# Minibinder design against a Bacteroidota DUF1877 family protein

Target sequence: MGQSATLYRISNSTFVQSENPDTDVSFYISSAKSNATFEGSFMGIEYVLSKSLKHLDKELLSEIFNPTKLIGGENVENMPIEEQFELYENGSLIPYLDPFTISKINRLLNEMSEAAIDLNYNSKELNKNGIYPEVWHDDNSADQAFNKRHLSEDFIELKTIISQAHQEQDYILVFVG

Starting binder: MTPLRAREMRELGISYFILRLAIRYALRRGIDSLYFRYRDRYYHIVRDGGAWYLYLISEDEYRRRTQ

The two are predicted to dock like this:
Amino acid sequence: MGQSATLYRISNSTFVQSENPDTDVSFYISSAKSNATFEGSFMGIEYVLSKSLKHLDKELLSEIFNPTKLIGGENVENMPIEEQFELYENGSLIPYLDPFTISKINRLLNEMSEAAIDLNYNSKELNKNGIYPEVWHDDNSADQAFNKRHLSEDFIELKTIISQAHQEQDYILVFVG
Amino acid sequence: MTPLRAREMRELGISYFILRLAIRYALRRGIDSLYFRYRDRYYHIVRDGGAWYLYLISEDEYRRRTQ
């Protein structure tokens, strides 16, 4: 099926183990309080939700699936890019959302219309703009993917994990691949 | 030469996060063009008209551009 994004909600006590560079990525995953996976749909959700947002809110929305913060990211910025790729692939660079960013995202998502996906979904526009996986369509049957229904369901799941993380002041680790 | 599309990126195994790491690297250095190796392939990202484009390139082009 291609690329997916998985969000893992972890407690603060789990997150502070990242201060030990020997902590294996499997520890975070096994210790997660909950998770949500967006199979091929994450770029579609971001594009459709962003259409009615102002620039600053678009930047905040983009943090969900492309966090700028990284566990293991200290002093990595000066490394050759190929070394950064290796650290990411071996689990030594882990993108994450902190509680402050999560709270801002939670407010943003709650301020959006519940019909935001229905109002902004356009399969021809998604495909024309190259939005992964570029097979968007309008057959909303329950056995079909990459349609308005799929994104509406994923938006609910996204709101849920963000809201839970906000309520409990959690971190979210983001794996895209 | 045509920029890679999402399907081609999937087939080559290059995730959007890897692409974003490359873009951040270039932005921090103030450059609009970056050549990089990822796994067994060579790539070029270019900023044009406010957008970034990703190209698959040959090893020969990579070596000529990075010497």

All structures and effects on binding described here are computed predictions, not measurements.

## The central helix and the N-terminal helix

F17R/R39K/R65A is predicted to impair binding, so the starting design remains the incumbent. On the binder's central helix, R17 keeps the phenylalanine's contacts with target Y88 and P95, gives up L70, reaches V176 and hydrogen-bonds to N66. Binder K39 preserves a salt bridge to target E89, and position 65 makes no lasting contact. Binder Y16 loses touch with target Q3 and Y132, but no single swap can be blamed.

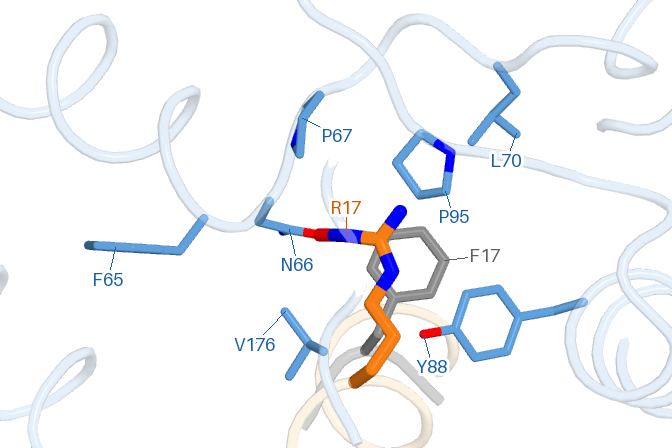
F17R among target N66, L70, Y88 and P95, with the old side chain gray, the new one orange and target residues blue. The close-ups each come from a single predicted structure, whose polar contacts are dashed; the text counts only contacts that most of the models share.

For I18H/Y25F/R28M, predicted affinity is far lower, and the variant is dropped. In the incumbent, binder I18 rests against target F85 and Y88, binder Y25 against target P80 and I81, and binder R28 against target E77. The variant cannot be placed reliably on the target, so what becomes of these contacts is unknown.

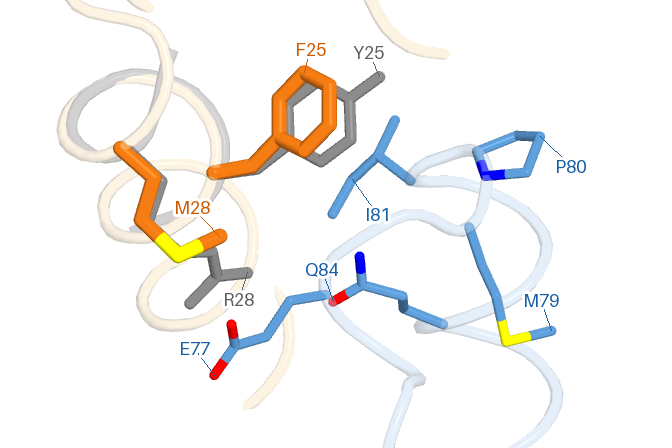
Y25F/R28M laid onto the earlier design's pose, near target E77, P80 and I81.

A6L/R10F/F17R is predicted to improve binding and becomes the incumbent. On the binder's N-terminal helix, L6 stays against target Y132, though a backbone hydrogen bond to target E134 goes. Binder position 10 trades target G2 for Q3, M43 and Y132, a largely nonpolar patch that suits an aromatic ring. Binder R17 hydrogen-bonds to target N66 and the P67 backbone. Since F17R also appears in a losing variant, the accompanying swaps probably matter.

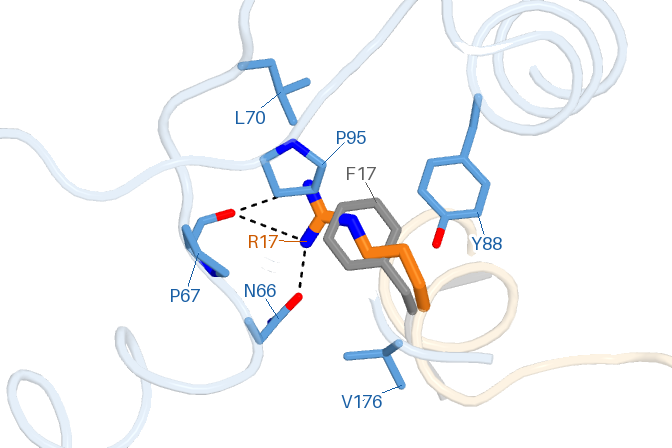
F17R beside target N66, P67, Y88 and P95.

Adding R20Q/L21M is predicted to be helpful, and both swaps are kept. Binder Q20 forms a hydrogen bond with target N66, which the arginine only touches. Binder M21 retains the leucine's contacts with target F85 and Y88 and extends to Q84. The polar bond, the longer and more flexible nonpolar chain, or both could account for the gain.

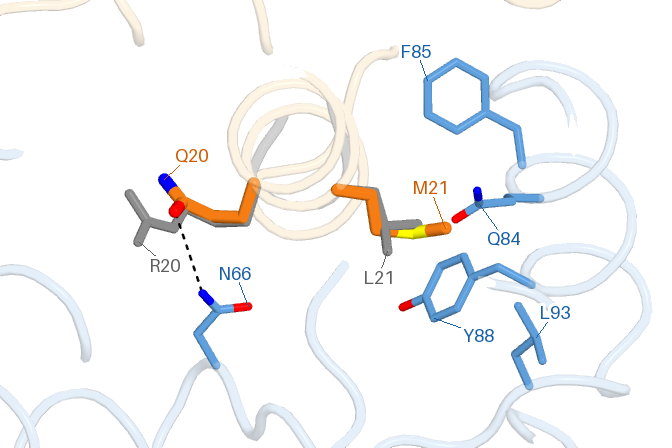
R20Q/L21M with target N66, Q84, F85 and Y88.

F10M/R28L leaves predicted affinity about the same, and the incumbent stays. Binder M10 still meets target Q3 and Y132 but not M43. Binder L28 touches target E77 without the arginine's salt bridge, and binder Q20 and R24 lose hydrogen bonds to target N66. These particular interactions appear dispensable here.

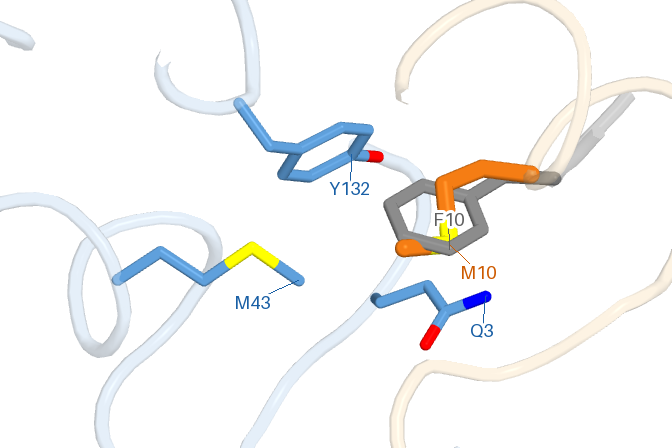
F10M beside target Q3, M43 and Y132.

## The central helix between target N66 and Y88

R17S/I18R/R24L is predicted to be very harmful and is discarded. The short binder S17 bonds to the backbone of target V176 but abandons N66, P67, Y88 and P95. Binder R18 gains a salt bridge to target E89, while bringing a charge beside the F85 and Y88 rings. Binder L24 has no side-chain donor to replace the arginine's bonds to the target backbone at N66 and P67, and it makes no stable contact.

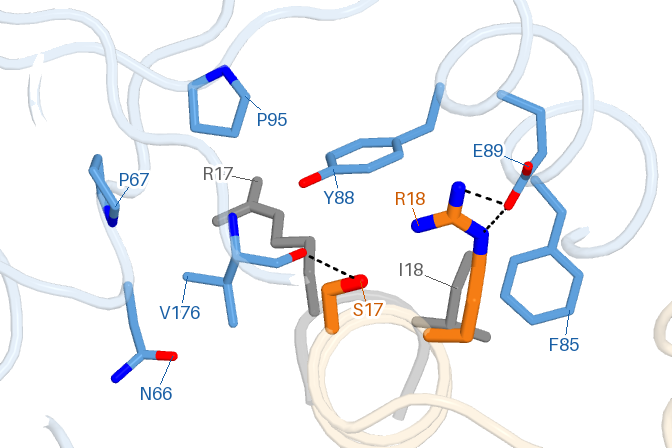
R17S/I18R with target N66, F85, Y88, E89 and V176.

With R17Y/M21H, predicted affinity is lower, so neither swap is kept. Binder Y17 exchanges hydrogen bonds to target N66 and P67 for bonds to the F65 and V174 backbones, and lies along target V174 to V176. Binder H21 bonds to target Q84 but leaves Y88. Losing nonpolar cover on that ring may outweigh the new contacts, although the swaps are not tested separately.

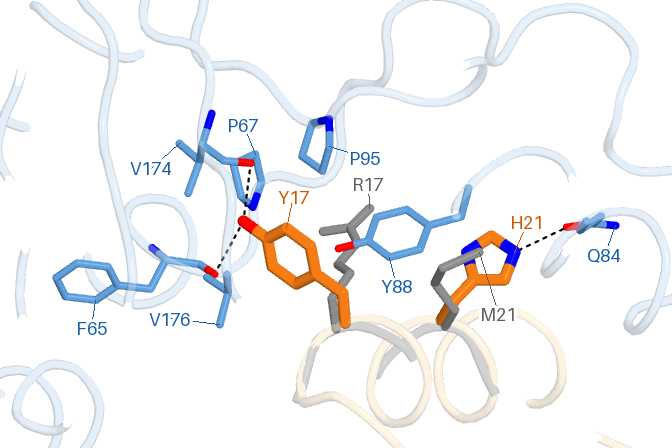
R17Y/M21H among target F65, Q84, Y88 and V174.

R17F/R24I is predicted to impair binding and is set aside. Binder F17 touches a broad target surface, including F65, Y88, P95 and V174, but cannot make the arginine's hydrogen bonds. Binder I24 disengages from the target's N66 to T68 loop. As with leucine, this suggests that position 24 benefits from arginine's reach and hydrogen-bond donors.

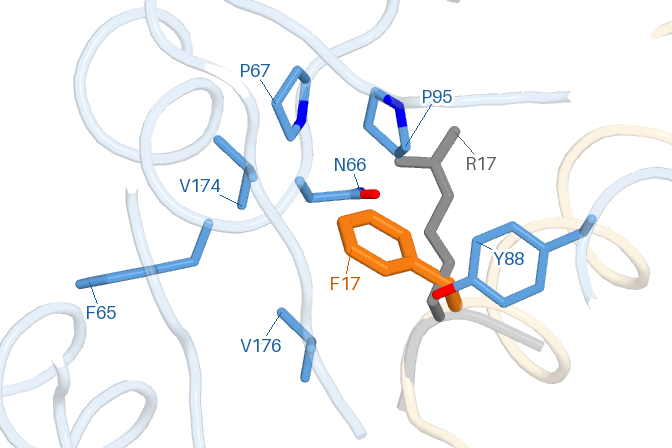
R17F among target F65, N66, Y88, P95 and V174.

Predicted affinity falls sharply with F10M/M21G, which is rejected. Binder M10 again loses target M43. Binder G21 only grazes target Y88, where methionine covers Q84, F85 and Y88, and binder R17 loses its bonds to target N66 and P67. Because F10M is tolerated alongside R28L, glycine is the likely cause: it removes a central side chain and may also loosen the helix.

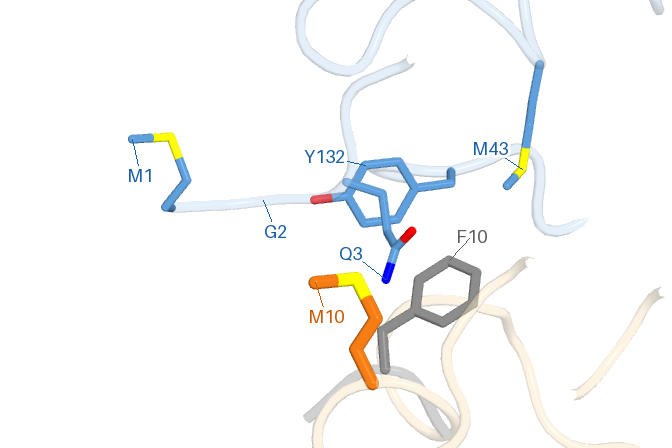
F10M near target G2, Q3, M43 and Y132.

## The binder's strand, the F85 patch and the E134 edge

R17Q/Y38L is predicted to be harmless but no better, so the incumbent stands. Binder Q17 remains against target Y88 and P95 without the arginine's hydrogen bonds. On the binder's first strand, L38 keeps target F85 and loses the tyrosine's bond to target E89. Nonpolar contact may therefore count for more than hydrogen bonding at both positions.

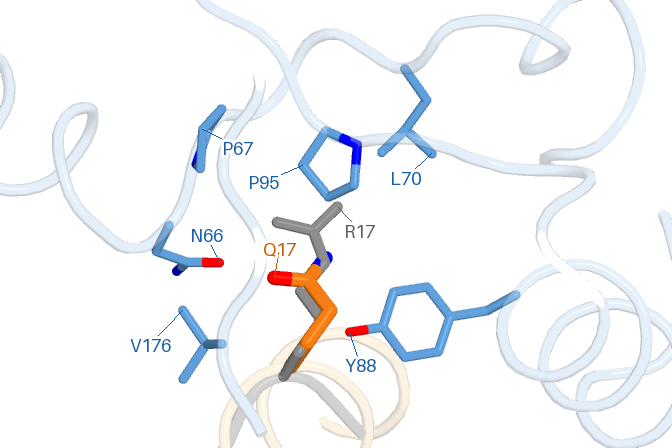
R17Q beside target N66, P67, Y88 and P95.

R7L/A22G makes little difference to predicted binding and is not adopted. Binder L7 settles against target Y132 and E134, which the arginine only brushes, with no evident benefit. Binder position 22 hardly reaches target I81 and F85 before or after, which may be why glycine is easier to accept here than at 21.

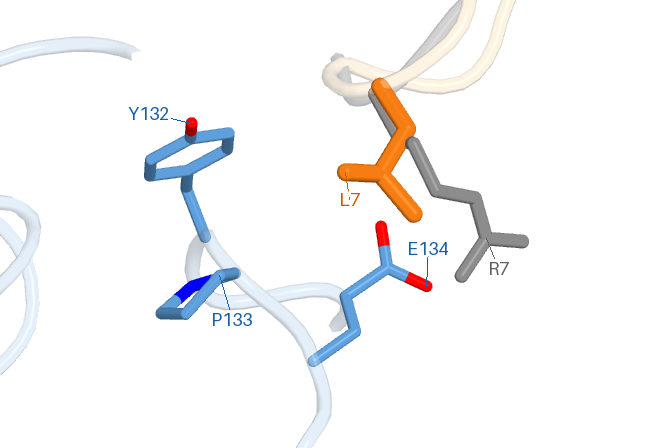
R7L next to target Y132, P133 and E134.

I18V/Y38V is predicted to be harmful, leaving the incumbent in place. Binder V18 still meets target F85 and Y88, while binder V38 keeps target F85 and loses E89. Leucine at 38 also loses E89 without a net penalty, so that loss alone is a poor explanation. Two smaller side chains may together cover target F85 less well.

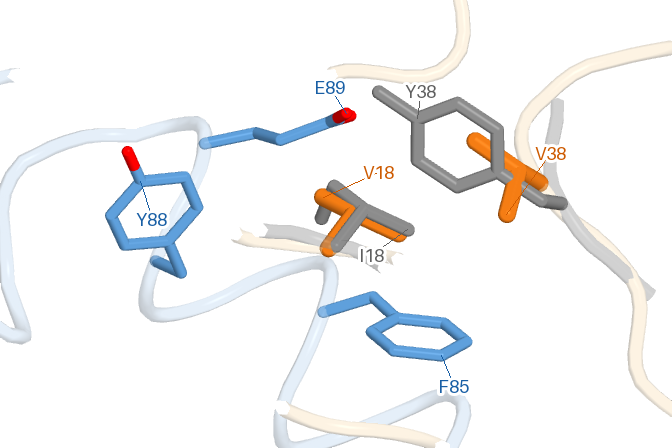
I18V/Y38V facing target F85, Y88 and E89.

R28F/F36Q lowers predicted affinity and is dropped. Binder F28 touches target E77 without a salt bridge, much as the tolerated leucine does. Binder Q36 stays by target F85 and bonds to E82, but the backbone-mediated bonds from binder R37 to target E82 and from binder R29 to target E77 disappear. The ring at binder position 36 may help seat the strand.

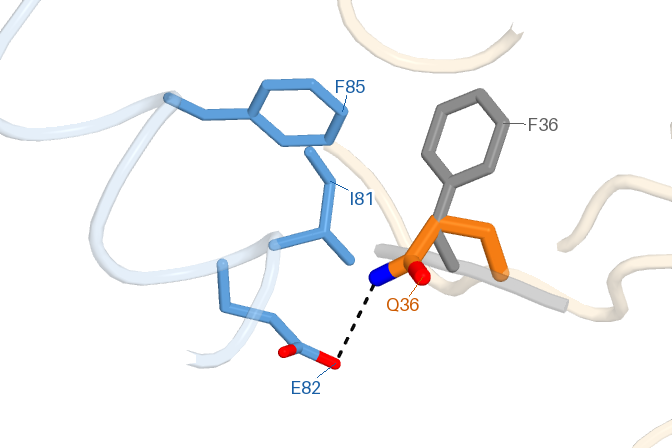
F36Q beside target I81, E82 and F85.

R7V/I18V is predicted to be neutral and is not carried forward. Binder V7 lies against target Y132, P133 and E134, engaging more than the arginine does, and binder V18 keeps target F85 and Y88. Unless the swaps offset each other, valine is acceptable at 18. That points to Y38V, or the pairing, as the trouble in I18V/Y38V.

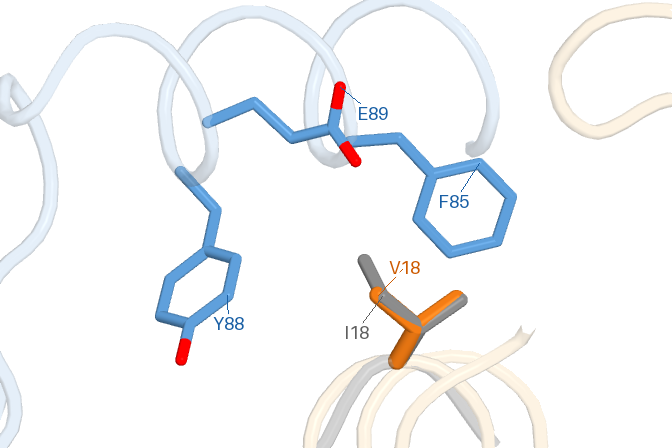
I18V facing target F85, Y88 and E89.

## The start of the central helix

Y16L/R24M is predicted to impair binding severely and is discarded. Binder L16 keeps target F42 but loses M43, V176 and the backbone hydrogen bond to Q3. Binder M24, like the other nonpolar replacements there, lets go of the target's N66 to T68 loop, and binder Q20 loses its bond to target N66. Loosening the helix at separate points could explain the size of the drop.

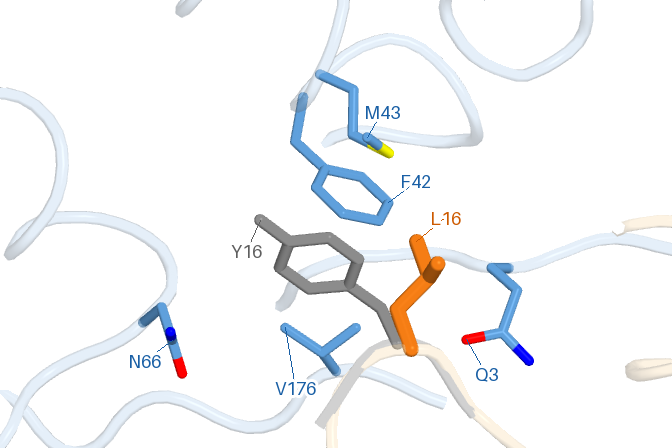
Y16L near target Q3, F42, M43 and V176.

For M1G/Y16E, predicted affinity is higher, and this variant becomes the incumbent. Binder position 1 has no persistent contact in either form. Binder E16 gives up target V176 but keeps F42, M43 and the backbone bond to Q3, so an aromatic ring is not required. Binder F10 shifts from target M43 toward G2 and G177, and binder Q20 loses its bond to target N66. These contacts do not clearly explain the gain.

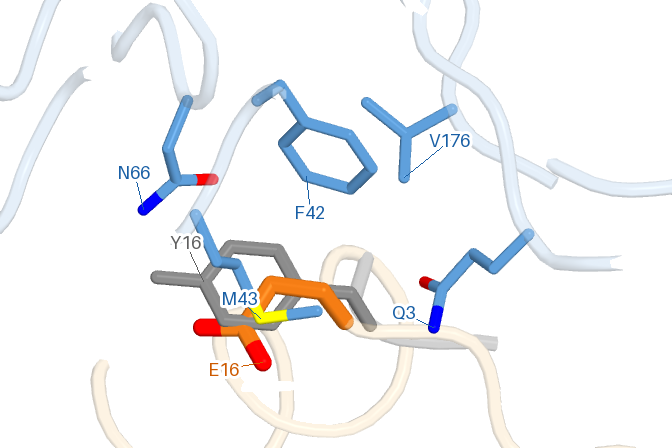
Y16E near target Q3, F42, M43 and V176.

I18L/R37N is predicted to be harmful and is not kept. Binder L18 touches target F85 and Y88 as isoleucine does, and binder N37 retains the backbone bond to target E82. The losses lie elsewhere: binder Y38 leaves target F85, and binder F10 leaves target G177. Either swap might disturb the fit around target F85 indirectly.

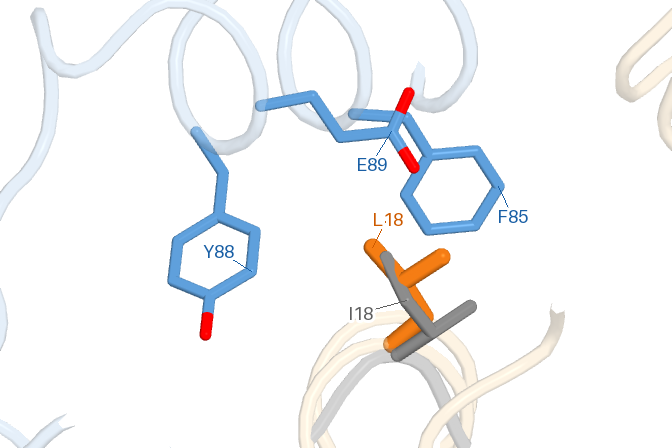
I18L facing target F85, Y88 and E89.

## The whole interface

The best design carries M1G/A6L/R10F/Y16E/F17R/R20Q/L21M. It is predicted to bind far better than the starting design, and its interface is modelled with confidence.

Final binder: GTPLRLREMFELGISERILQMAIRYALRRGIDSLYFRYRDRYYHIVRDGGAWYLYLISEDEYRRRTQ

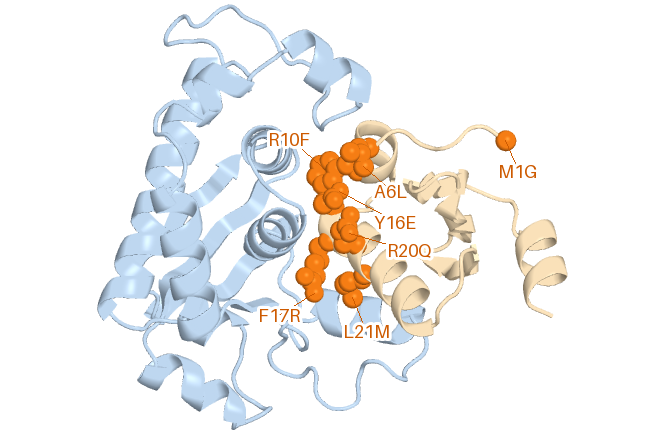
The final complex, with the target pale blue, the binder pale orange and side chains that differ from the start as orange spheres.

The predictions favor a nonpolar core over target F85 and Y88, built from binder I18, M21, F36 and Y38. Valine at 18 and leucine at 38 each appear tolerable. Beside this core they favor polar side chains facing the target's N66 to T68 loop, particularly binder R24, accompanied by Q20 and by arginine or glutamine at 17. Near target Q3 and Y132, the preferred binder has leucine at 6 and phenylalanine or methionine at 10. Glutamate or tyrosine at 16 keeps contact with target F42 and M43 and the backbone bond to Q3. Binder positions 7 and 22 look permissive, and the salt bridge from 28 seems optional.

The predictions disfavor variants with a nonpolar residue at binder position 24, glycine or histidine at 21, histidine, arginine or leucine at 18, leucine at 16, glutamine at 36, or valine at both 18 and 38. All of these come from combined swaps, so the warning is firmest at position 24, where the same loss of contact recurs with different replacements.